Scientist: How does a small helical protein grip a site made of strand edges and loops, where nonpolar side chains lie among backbone groups that need hydrogen-bond partners? The target is tachylectin from Streptacidiphilus jiangxiensis, and the binder is a 66-residue minibinder.

Target sequence: MTQVTSTFDGTGDIFAVDGSGNLFRYHAPNYYGSQRTQIGTSWNTMSQIVGVGNTTGSGSDDIIAVDASTGILYRYTGPNYYGSQKVQIGTSWNTMTNLAAIPGNGTTDLLATNISTQNLYRYTGPNYSGSTATQVGNGW

Starting binder: MKTPKQKLIEAVKNGDSEEILEALFYFAKNPDYRKGVREPDGTPALTDEEGELMQQIALRRIILAQ

Colleague: It has to cover the greasy patches while satisfying the polar groups between them. Here the binder does so mainly with helix 4, helped by helix 1 and a loop. All structures and binding effects in this discussion are computed, not measured.

Scientist: What do T47Y and L64T do to the starting design?

Colleague: They are expected to reduce affinity sharply, leaving no reliable binding pose. The binder's loop residue Thr47 hydrogen-bonds to the backbone of target Val136, while Leu64 on helix 4 covers target Met1 through Val4. Tyrosine may not fit the first role, and threonine offers less nonpolar surface for the second.

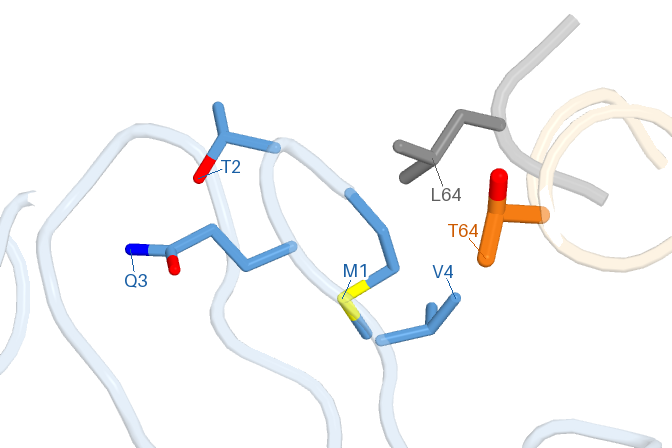
L64T beside target Met1 to Val4, with the old side chain gray, the new one orange and target residues blue. Only one of the repeated predictions is pictured each time, with dashes for its possible hydrogen bonds; the discussion ignores those that don't recur across predictions.

Scientist: What about E49P with E52T?

Colleague: Predicted affinity drops steeply, and the pose becomes uncertain. The binder's Glu49 forms a salt bridge with target Arg122 and lies against Ile102, Leu111 and Val136; its Glu52 also touches Ile102. The mutations remove both charges, and proline may distort helix 4.

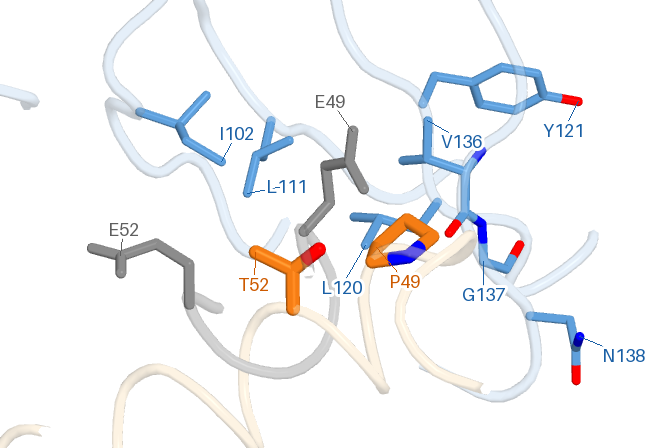
E49P and E52T near target Ile102, Leu111 and Val136.

Scientist: And G51A?

Colleague: That is expected to reduce affinity greatly, with no dependable pose. Gly51 in helix 4 has no steady target contact, so contacts don't explain it. Perhaps the binder's own fold has no room for a methyl group there.

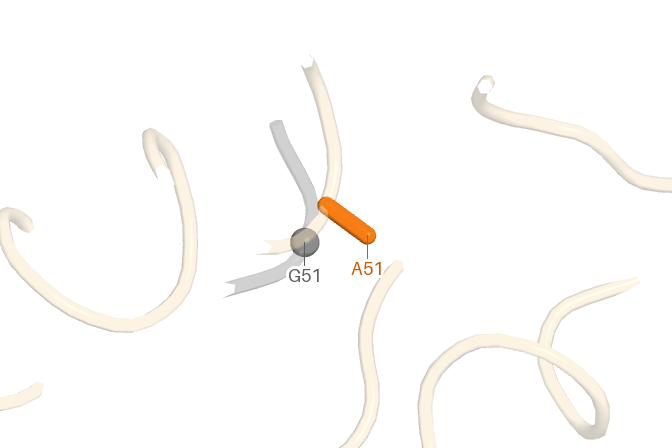
G51A, with no target residue close enough to draw.

Scientist: How does a design with Q56F and R60A fare?

Colleague: A large loss of affinity is expected, and its placement is unresolved. On helix 4, Gln56 and Arg60 hydrogen-bond to the backbone of target Ala101 and Leu99, respectively, and Arg60 also rests on target Val4. Neither replacement side chain can form such bonds.

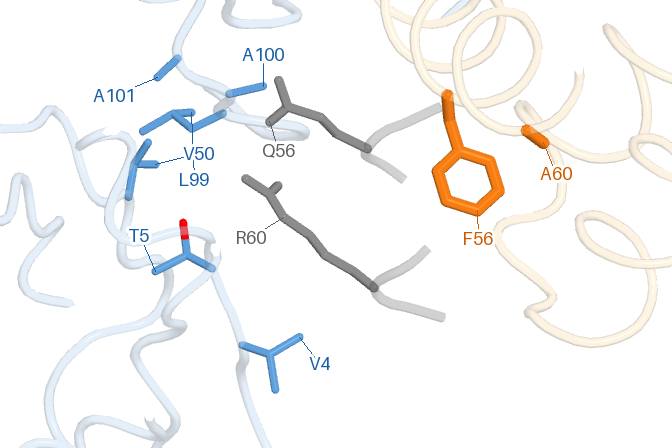
Q56F and R60A near target Val4, Leu99 and Ala101.

Scientist: Suppose we make L53E and M54Y.

Colleague: They are expected to reduce affinity severely, with no clear docking. Both original helix 4 residues press against target Trp140, and Leu53 also meets target Asn98 and Leu120. Burying a carboxylate there is probably costly, though the rigid tyrosine could also be responsible.

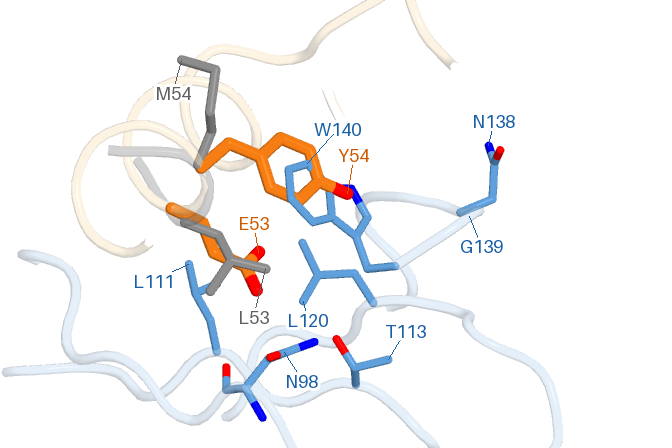
L53E and M54Y near target Asn98, Leu120 and Trp140.

Scientist: What happens with Q56E and I63T?

Colleague: Expected affinity falls a long way, and no pose is convincing. Glutamate lacks the amide donor that Gln56 may offer the target's Ala101 backbone. Threonine also gives target Val4 a smaller, more polar neighbor than Ile63 does. Either could matter.

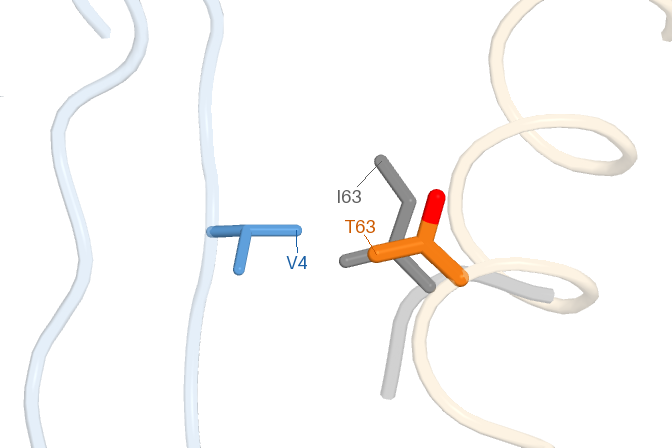
I63T beside target Val4.

Scientist: How about I9V with R34Y?

Colleague: This pair is expected to enhance affinity, and it becomes the current lead. Val9 on helix 1 sits against target Trp140, as isoleucine does, while position 34 on helix 3 has no steady target contact with either residue. The binder's Glu49 stops packing against Arg122 but keeps the salt bridge, and its Ile57 loses target Asn98. These contacts don't explain the gain, and neither mutation can take sole credit.

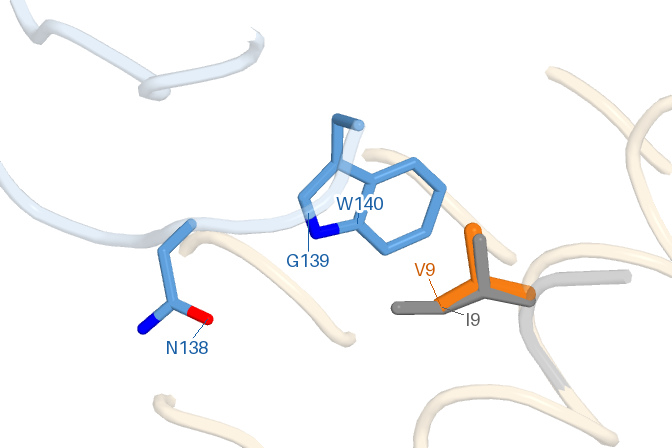
I9V near target Asn138, Gly139 and Trp140.

Scientist: What does E50Q do to that lead?

Colleague: It is expected to reduce affinity drastically, leaving the pose in doubt. Glu50 on helix 4 lies against target Gly137 and Trp140, and hydrogen-bonds to Trp140 and the Asn138 backbone. Glutamine is similar in size, so the site probably needs the charged carboxylate with both its acceptor oxygens.

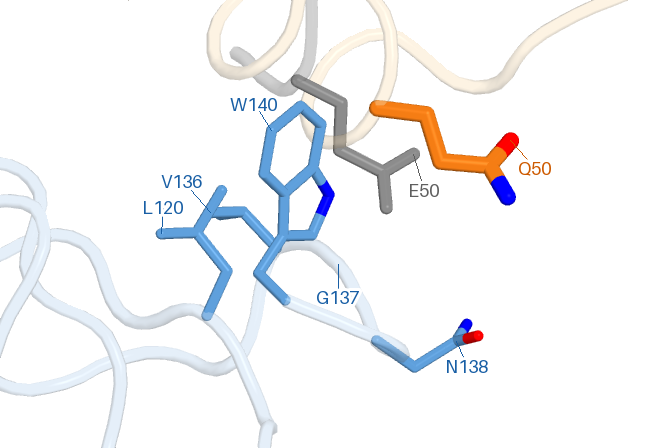
E50Q near target Gly137, Asn138 and Trp140.

Scientist: And R60Y?

Colleague: Predicted affinity is far lower, and the binder has no assured position. Arginine can lie along target Val4 while reaching the Leu99 backbone. A stiff aromatic ring presumably cannot do both.

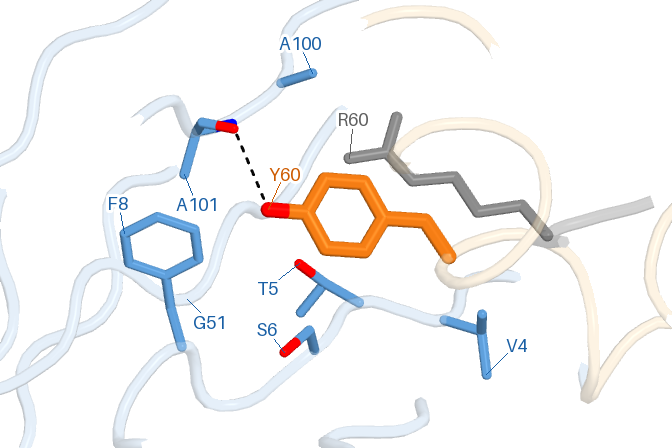
R60Y near target Val4, Phe8 and Ala100.

Scientist: What about K5R together with R60N?

Colleague: They are expected to reduce affinity heavily, without a trustworthy pose. In the current lead, Lys5 on helix 1 hydrogen-bonds to target Asn138, including its backbone. Arginine changes that donor's shape, while asparagine at 60 is probably too short to reach target Leu99.

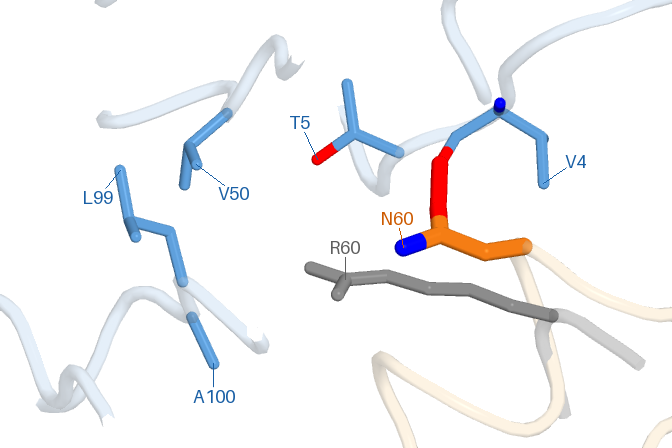
R60N near target Val4 and Leu99.

Scientist: How do E49A and R60Q compare?

Colleague: They are expected to reduce affinity, though less drastically, and a pose persists. Ala49 keeps target Val136 but loses Ile102, Leu111 and the Arg122 salt bridge. Gln60 still touches target Val4 but loses the Leu99 hydrogen bond. A new contact between binder Ile63 and target Ile14 apparently doesn't compensate.

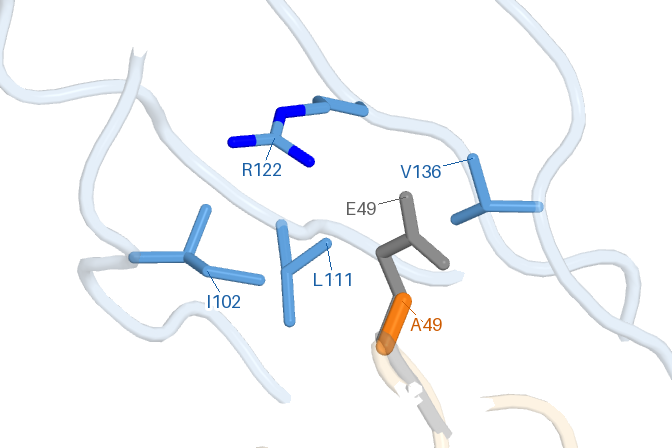
E49A near target Ile102, Leu111, Arg122 and Val136.

Scientist: What does L53K do alone?

Colleague: A major drop in affinity is predicted, with no settled pose. Leucine nestles among target Asn98, Leu120 and Trp140. Like the earlier glutamate, lysine brings a charge to this largely nonpolar spot, suggesting that neither sign is welcome.

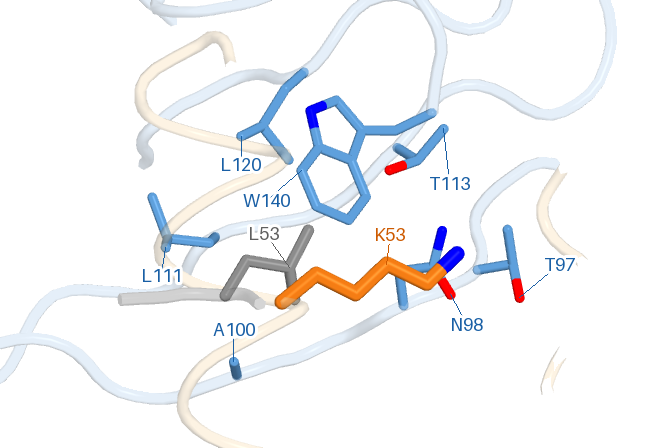
L53K near target Asn98, Leu120 and Trp140.

Scientist: And V9I with E52Q?

Colleague: That design is expected to reduce affinity substantially, and its docking is unclear. Binder residues 9 and 52 touch target Trp140 and Ile102, respectively. The starting design docks with Ile9, which casts suspicion on losing Glu52's charge, but that mutation isn't isolated.

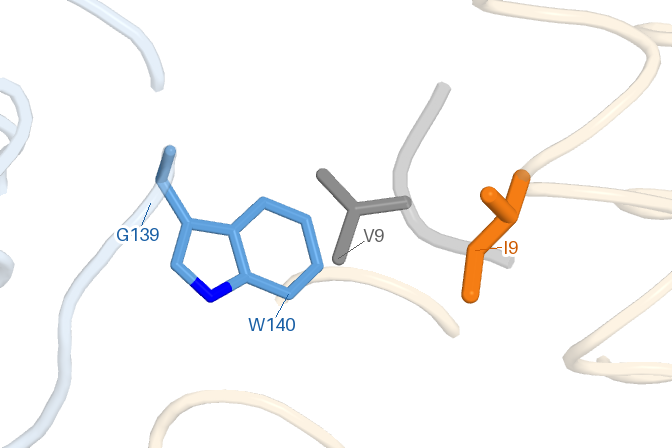
V9I near target Gly139 and Trp140.

Scientist: What about G15T?

Colleague: It is expected to enhance affinity, so it joins I9V and R34Y in the current lead. Neither glycine nor threonine at this loop position touches the target steadily, and nearby binder Lys13 loses its packing against target Trp140 while still bonding to its backbone. The contacts offer no explanation; threonine might stiffen the loop.

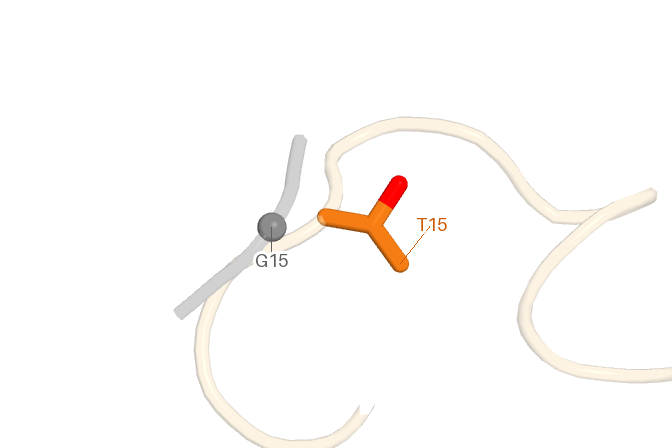
G15T, with no target residue near enough to show.

Scientist: How do E49D and L53I affect this lead?

Colleague: They are expected to reduce affinity considerably, although the binder still docks. Asp49 keeps the Arg122 salt bridge but loses target Ile102. Ile53 retains leucine's partners and adds target Leu111. Elsewhere, binder Gln56 and Ile57 gain packing on target Ala100 and Asn98, but Thr47 and Gln56 lose their hydrogen bonds to the target backbone. The shorter acid and differently branched side chain may shift the helix, trading those bonds for less useful contacts.

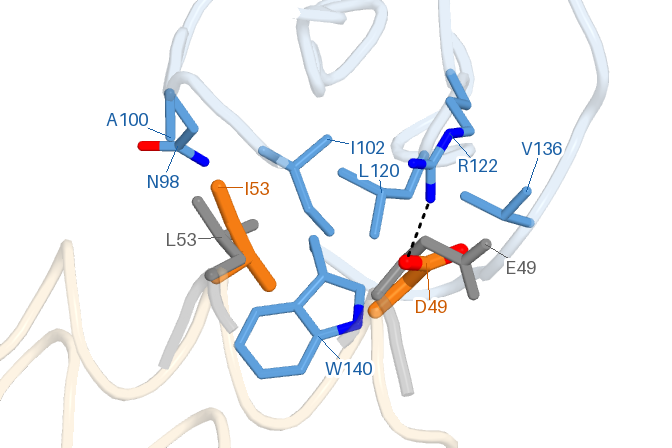
E49D and L53I near target Ile102, Leu120, Arg122 and Trp140.

Scientist: What about E49Y with E50D?

Colleague: Expected affinity is much weaker, and no pose can be relied on. Tyrosine cannot form Glu49's salt bridge with target Arg122. Aspartate preserves Glu50's charge but may fall short of target Asn138 and Trp140.

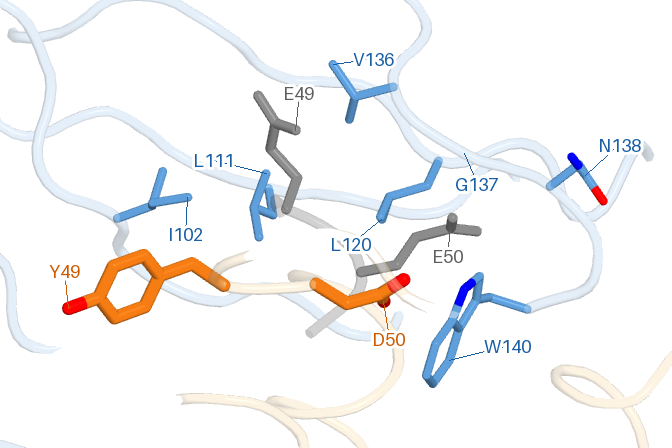
E49Y and E50D near target Ile102, Asn138 and Trp140.

Scientist: Which design is best overall?

Colleague: The one carrying I9V, G15T and R34Y. It is expected to enhance affinity greatly over the start, and its interface is confidently predicted, with helix 4 unchanged.

Its sequence is: MKTPKQKLVEAVKNTDSEEILEALFYFAKNPDYYKGVREPDGTPALTDEEGELMQQIALRRIILAQ

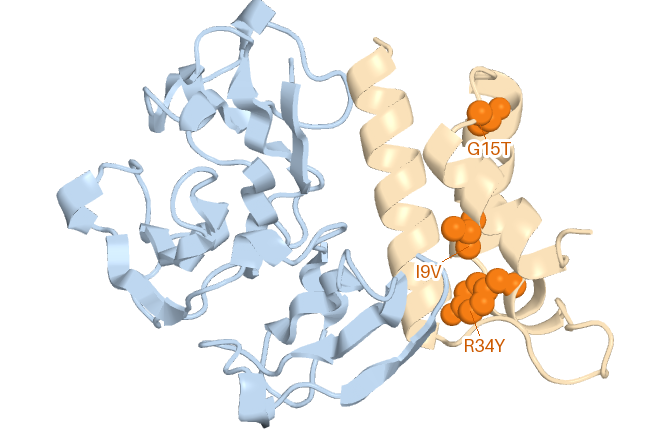
The whole complex, with the target pale blue, the binder pale orange and side chains that differ from the start as orange spheres.

Scientist: So what does this target want from a binder?

Colleague: The predictions favor nonpolar cover for target Trp140, supplied by binder Val9, Val12, Leu53, Met54 and Ile57, and for the target's N-terminal stretch, supplied by Ile63 and Leu64. Around these patches they favor precisely placed polar groups: binder Glu50 bonding to target Asn138 and Trp140, Glu49 pairing with Arg122, and Lys5, Lys13, Thr47, Gln56 and Arg60 bonding to the target backbone.

The clearest things to avoid, from single mutations, are a neutral amide at binder position 50, even a methyl at 51, lysine at 53 and tyrosine at 60. Paired mutations suggest, less firmly, keeping Glu52 and not shortening the polar side chains. The predicted gains come with helix 4 intact and modest changes at the interface's edge or away from it.